Fitting a minibinder to an arginine-rich helical surface

A surface crowded with arginines and interspersed with leucines asks two things of a binder: carboxylates to pair with the charges, and nonpolar side chains to cover the greasy patches between them. Arginine complicates the choice, since its long stem can also serve as a packing surface. The site here belongs to a DUF3106 domain-containing protein from Ideonella sakaiensis.

Target sequence: MLAGVLAGLLAGLLGSAVRAEPVPVPDPAAFAQLPPQEQARQRAALREQLQRASPAERAEFRARLRERLEGLSAQERQALAGRTRERWQQMTPEERAQIARERRERLQAMSPRERRQLLEERRRMLDKLSPEEREALREKLP

The binder has 65 residues, with two helices and a trailing loop.

Starting sequence: DDESDIEEIEQEDAELMAFVEEVADEEKNGKDDDDDDDEDRESLFIDILVQAFITGDPFSFFVIA

This is the structural model for those sequences.
Amino acid sequence: MLAGVLAGLLAGLLGSAVRAEPVPVPDPAAFAQLPPQEQARQRAALREQLQRASPAERAEFRARLRERLEGLSAQERQALAGRTRERWQQMTPEERAQIARERRERLQAMSPRERRQLLEERRRMLDKLSPEEREALREKLP
Amino acid sequence: DDESDIEEIEQEDAELMAFVEEVADEEKNGKDDDDDDDEDRESLFIDILVQAFITGDPFSFFVIA
């Protein structure tokens, strides 16, 4: 019995190394059409799955999501930015402040390691901009 | 140092938000196809969307709105 269990685990490990079951990648267009509460529920479930995933599985999820976003036209991606700007402009100062408080609370709830990893990812992202572009963005900030 | 990291993340998120607003403004232009910067900028925009989707931070409005 123990030998059968070990053989099953080894076969599973070999399959996992090559054919591990990936974290499901939602279709961004379909996800965007869901009601806000449903989006929040699905995002929370996905985050939980990604927290349990290996680093390799998380990297694969990012690559597949990136591929789906790259499959959108540049106009479609820019339209997402336009909708965000419009929604932001429609918010009252009170609503914006509540979003900022909720975001800070999420950052405070992270472990110090998680916060450091997030900071490093933000820095890698911004390194794609030239120093001149980055300075121009900073000048637009209040 | 936890508070310092939070402030730095918030500062960098503000820079990313300004970038997204700049992309939104460019939608209204008759694009010039001035190309090398477009690949890096598009890559950054896609990274922003991926990160917002995974983490559920303030950029979740970029994808959900």

Every structure here is modelled, and every gain, loss or tie is a computed estimate rather than a measurement. A script chooses the edits, always in the binder, and each design is compared with the baseline, the best design up to that point.

The first design, E8I+E15D+D47F+Q51R, is a far poorer predicted binder than the start. In the baseline, binder Glu8 pairs with target Arg123, Glu15 with target Arg134 and Arg138, and Asp47 with target Arg66 and Lys128. The variant cannot be placed reliably, so its contacts are unknown, but removing acids and adding an arginine plausibly suits this basic surface badly.

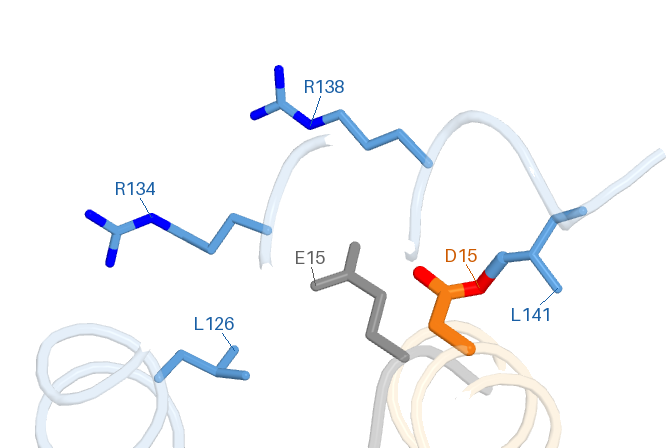
E15D near target Leu126, Arg134 and Arg138, with the old side chain gray, the new one orange and target residues blue. These views use one predicted model apiece and draw its polar contacts as dashes; some don't hold up in repeat predictions, and the text doesn't count them.

I9K+V20W+K31Q+A65W is also predicted to weaken binding greatly, again without a trustworthy pose. Binder Ile9, in the first helix, normally sits among target Leu107, Arg115, Leu118 and Leu119. A lysine there would bring positive charge into a greasy patch beside an arginine, though either bulky tryptophan could also be responsible.

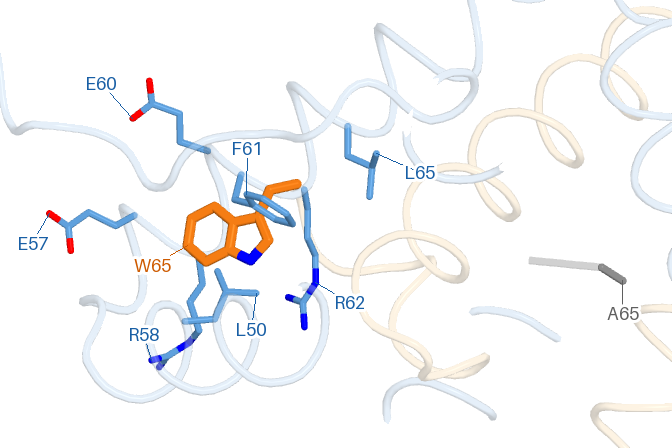
A65W, with the variant laid onto the earlier design's pose, near target Arg58, Phe61 and Arg62.

E15D+L16V+A52S+A65Y is far inferior by the score. In the first helix, the shorter Asp15 keeps its salt bridge to target Arg138 but loses Arg134, and Val16 gives up leucine's close contact with target Met125 and Leu126. Binder Tyr65 finds target Arg62 and Glu121, apparently without compensating. Reach may matter along this part of the helix.

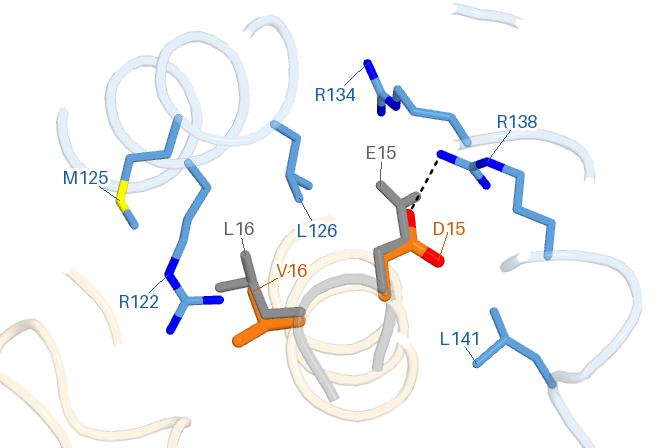
E15D and L16V beside target Met125, Leu126, Arg134 and Arg138.

A24S+E27I+A52Q+F59L is expected to be a stronger binder and becomes the baseline. At the end of the first helix, Ile27 lies against target Ala74, Gln75 and Gln78, where glutamate met only Gln78, and Ser24 trades target Ala81 and Arg85 for Gln78. In the loop, phenylalanine hardly reached the target, whereas Leu59 meets target Trp88 and makes a backbone hydrogen bond to Arg103. Added nonpolar contact is a reasonable explanation, but the pose also shifts, so no single edit can take credit.

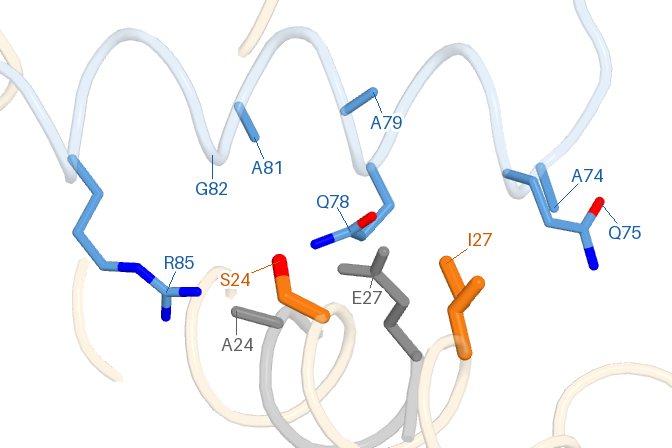
A24S and E27I near target Ala74, Gln75, Gln78, Ala81 and Arg85.

With E12A+I46A, predicted binding is about unchanged and the baseline stands. Binder Ala12 gives up salt bridges to target Arg123 and Arg134, and Ala46, in the second helix, largely withdraws from target Arg66, Leu69, Glu70 and Arg77. The contacts do not explain why this costs so little.

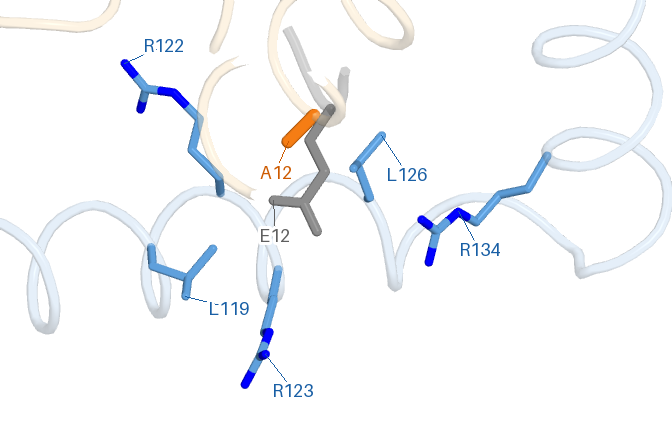
E12A beside target Arg122, Arg123, Leu126 and Arg134.

D32E+F45H+L49V+S60D ties with the baseline by the score and is not kept. Binder His45 loses target Ala81 but hydrogen-bonds to Gln78, while Val49 exchanges target Leu80 and Ala81 for Leu69. Binder Asp60 adds salt bridges to target Arg47 and Arg106, and position 32 stays out of steady contact. Gains and losses may simply cancel.

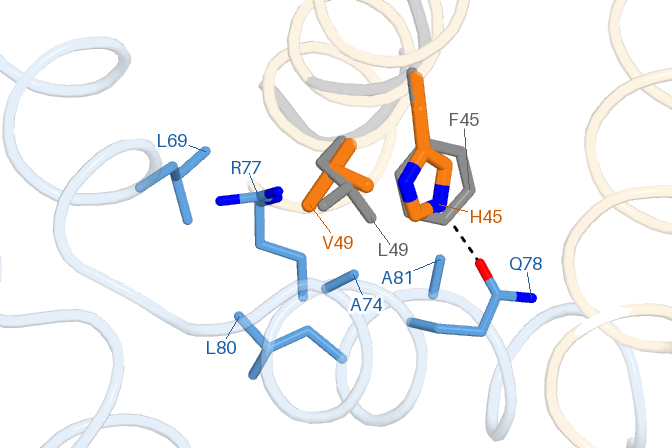
L49V and F45H near target Leu69, Arg77, Gln78, Leu80 and Ala81.

E12R+E42M+D47E+L49Q likewise leaves predicted binding about where it was. Binder Arg12 and Met42 forfeit their predecessors' salt bridges, and Gln49 leaves target Arg77, Leu80 and Ala81. Binder Glu47 keeps target Lys128 and swaps Arg66 for Arg124. Position 12 has now accepted both alanine and arginine, suggesting that its acid is dispensable.

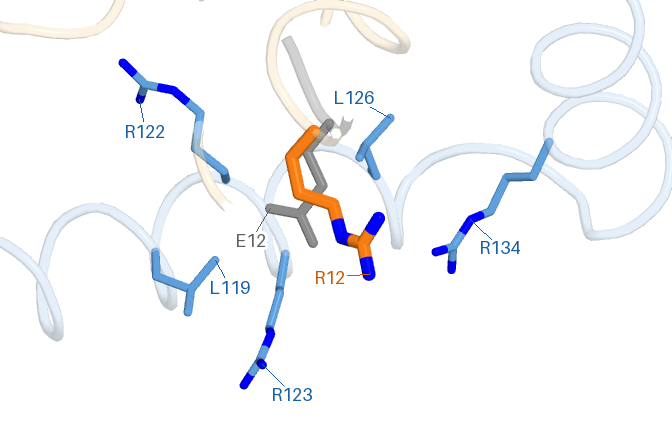
E12R among target Arg122, Arg123, Leu126 and Arg134.

E21N+D37A+L44V+A65Q is superior by the score, and all four edits are carried forward. The local changes are modest: binder Asn21 still rests against target Arg85, Val44 keeps target Met125 and Lys128 while losing Leu129, and Ala37 and Gln65 make little or no contact. Elsewhere, binder Val50 gains target Leu69 and binder Asp57 pairs with target Arg87. The benefit may be indirect, as the edited residues' own contacts do not account for it.

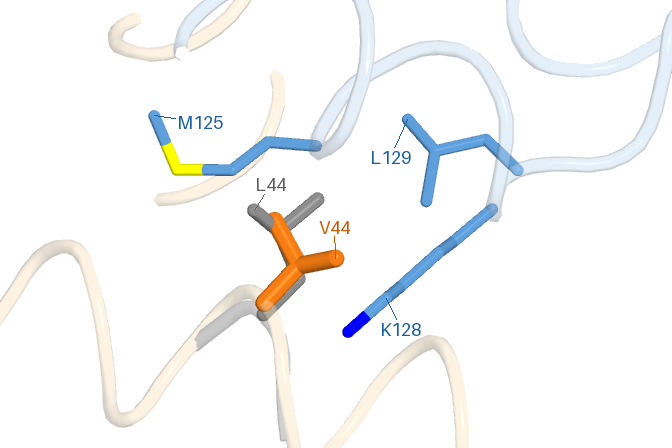
L44V beside target Met125, Lys128 and Leu129.

E22Q+D40Y is predicted to weaken binding. Binder Glu22 had a salt bridge to target Lys140, which glutamine reduces to a hydrogen bond, while Tyr40 lies against target Lys128 much as aspartate did. Each edit removes a negative charge beside a lysine, a likely cost that cannot be divided between them.

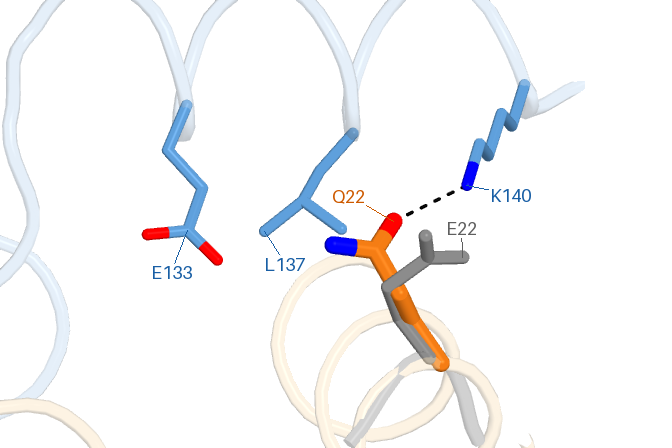
E22Q near target Glu133, Leu137 and Lys140.

E12A+A18I is a better predicted binder and takes over as the baseline. Where alanine only grazed the target, binder Ile18 now covers target Leu137, Leu141 and Lys140, and binder Gln11 and Glu15 also gain contact with Leu141. Binder Ala12 again sheds its salt bridges. Since E12A earlier appeared in a neutral pair, filling this leucine patch is the likelier source of the gain, although A18I is never tried alone.

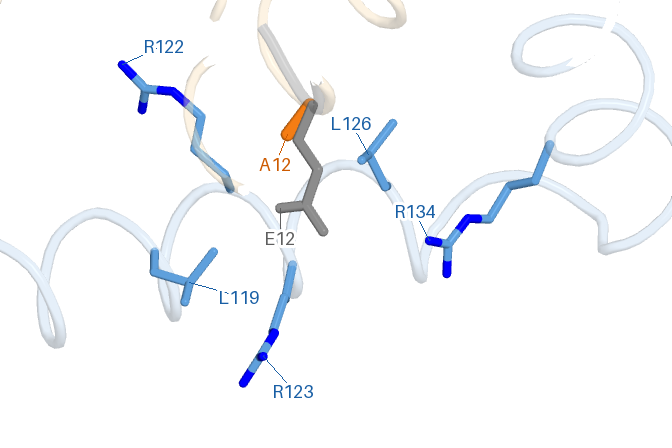
E12A with target Leu119, Arg122, Arg123, Leu126 and Arg134.

D2E+Q51E makes no clear difference to predicted binding. At the start of the first helix, Glu2 preserves aspartate's salt bridge to target Arg115. In the second, Glu51 forms one with target Arg62, which glutamine only brushed. An exposed ion pair may earn little more than it costs in lost hydration.

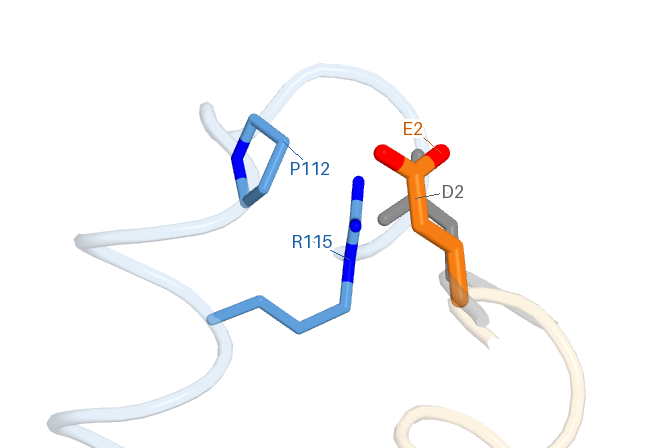
D2E beside target Pro112 and Arg115.

I9M+E22Y+V50F+I54K is expected to be a much weaker binder, and its pose shifts. Binder Met9 retains isoleucine's partners, but Tyr22 loses the salt bridge to target Lys140. In the second helix, Val50 had nestled among target Arg62, Leu65, Arg66 and Leu69, and phenylalanine keeps only Arg62. Binder Lys54 abandons target Leu50 and Phe61 and the backbone hydrogen bond to Arg47. Bulk and charge probably both fit poorly in this nonpolar stretch.

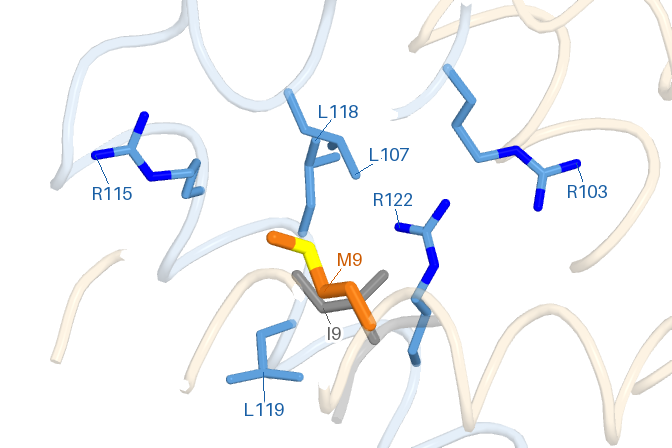
I9M among target Leu107, Arg115, Leu118, Leu119 and Arg122.

D2P+R41Q+L49K+V50I is far inferior to the baseline by the score. Binder Pro2 loses the salt bridge to target Arg115, and Gln41 replaces the one to target Glu133 with a hydrogen bond. Binder Lys49 leaves target Arg77 and Ala81 to hydrogen-bond with Thr84, while Ile50 loses target Leu69. Both larger residues tried at position 50 thus miss that leucine, hinting at a tight fit, though neither is tested alone.

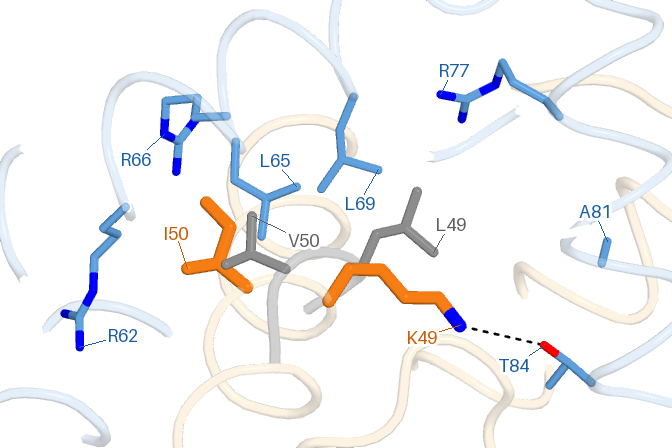
V50I and L49K near target Arg62, Leu65, Arg66, Leu69, Arg77 and Thr84.

E42H+Q52R+F53Y+L59M is neither a better nor a poorer predicted binder. Binder Tyr53 keeps phenylalanine's place against target Pro26, Pro28, Phe31 and Leu65 and adds Leu46, while Arg52 and Met59 preserve the old contacts. Binder His42 turns from target Arg77 to Glu70, and binder Asp33 and Asp34 pair with that arginine instead, perhaps cushioning the change.

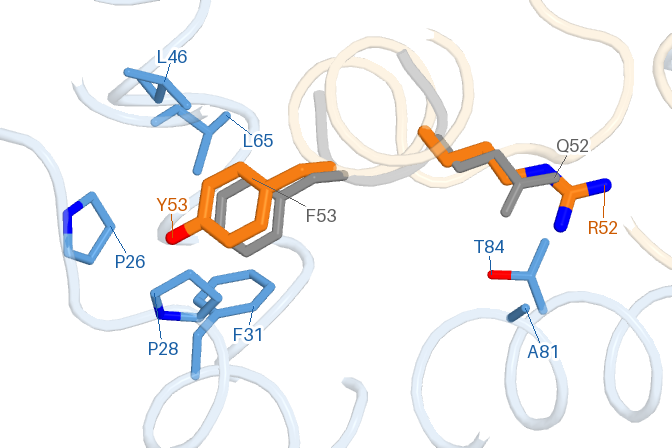
F53Y and Q52R near target Pro26, Pro28, Phe31, Leu46, Leu65 and Thr84.

Q51E+D57E comes out level with the baseline by the score. Binder Glu51 again pairs with target Arg62 to no evident advantage, and Glu57 in the loop, like the aspartate it replaces, only skims target Thr84 and Ile99.

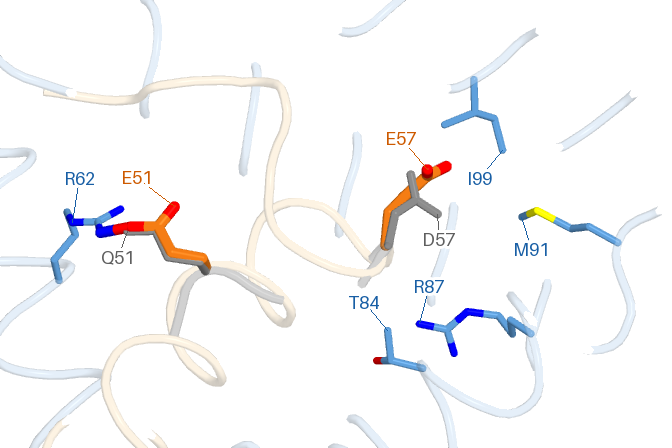
D57E and Q51E near target Arg62, Thr84, Arg87 and Ile99.

Q11R+I64L has no appreciable effect on predicted binding. Binder Arg11 touches target Leu141 as glutamine did, presumably through its stem. Near the binder's C-terminus, Leu64 moves from target Gln51 to Leu50 and Arg58, apparently an even trade.

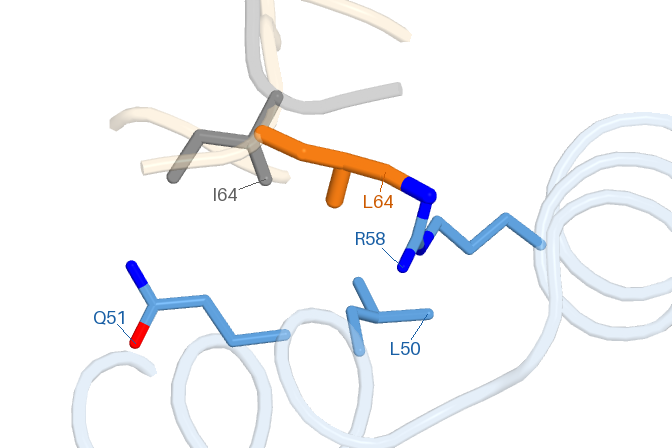
I64L beside target Leu50, Gln51 and Arg58.

D2E+I64L is also expected to bind about as well as the baseline, which stays. Binder Glu2 holds target Arg115 and Leu64 again reaches target Leu50. Both edits have been neutral in other pairings, so these positions seem to tolerate conservative swaps.

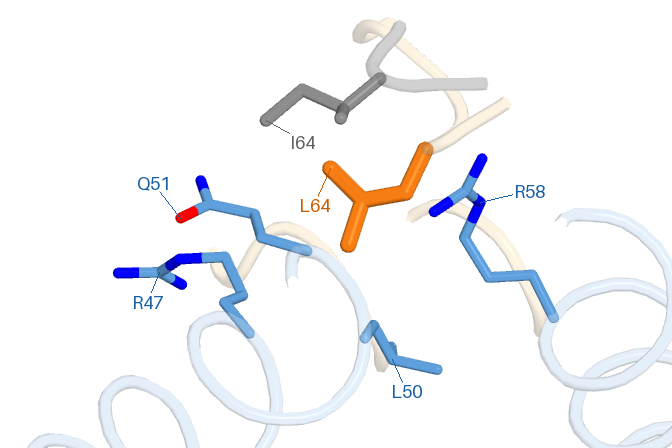
I64L with target Arg47, Leu50, Gln51 and Arg58.

E8W+V44E+F53M+F61Y is a poorer predicted binder. Binder Trp8 spreads across target Leu119, Arg122 and Arg123 but loses the salt bridge to Arg123. Binder Glu44 pairs with target Lys128 at the expense of Leu129, Met53 no longer reaches target Pro26, and Tyr61 stays peripheral. Since tyrosine was tolerated at position 53, losing the ring may contribute, though the other edits could matter as much.

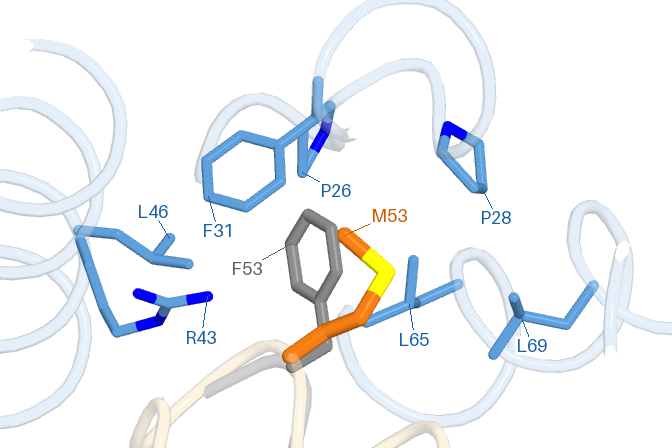
F53M among target Pro26, Pro28, Phe31, Arg43 and Leu65.

The best design overall carries A24S+E27I+A52Q+F59L, then E21N+D37A+L44V+A65Q, then E12A+A18I. It is far superior to the start by the score, and its interface is modelled with confidence.

Final sequence: DDESDIEEIEQADAELMIFVNEVSDEIKNGKDDDDDADEDRESVFIDILVQQFITGDPLSFFVIQ

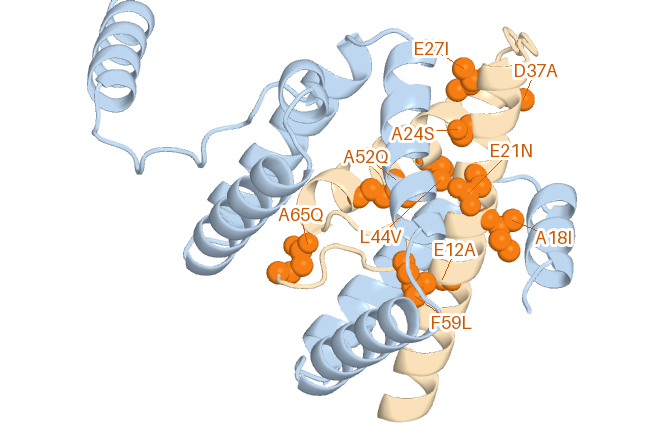
The final complex, with the target pale blue, the binder pale orange and side chains that differ from the start as orange spheres.

What the predictions favor for this target is well-fitted nonpolar contact bordered by selected charges, with the caveat that every edit was judged in company. On the binder's first helix, that means Ile9 against target Leu107, Leu118 and Leu119, Leu16 against Met125 and Leu126, Ile18 against Leu137 and Leu141, and Ile27 against Ala74 and Gln78. Further along, they favor a small valine at binder position 50 beside target Leu65 and Leu69, an aromatic ring at 53 against target Pro26, Pro28 and Phe31, isoleucine at 54 against target Leu50 and Phe61, and leucine or methionine at 59 against target Trp88.

The charges that appear worth keeping are binder Glu8 by target Arg123, a full-length Glu15 by Arg138, Glu22 by Lys140, an acid at 2 by Arg115, an acid at 47 by Arg66 or Lys128, and Arg41 by Glu133. Salt bridges from binder positions 12, 42 and 51 look optional. The predictions argue against lysine at the nonpolar positions 9, 49 and 54, extra bulk at 50, shortening at 15 and 16, and assuming that every target arginine needs an acid opposite it.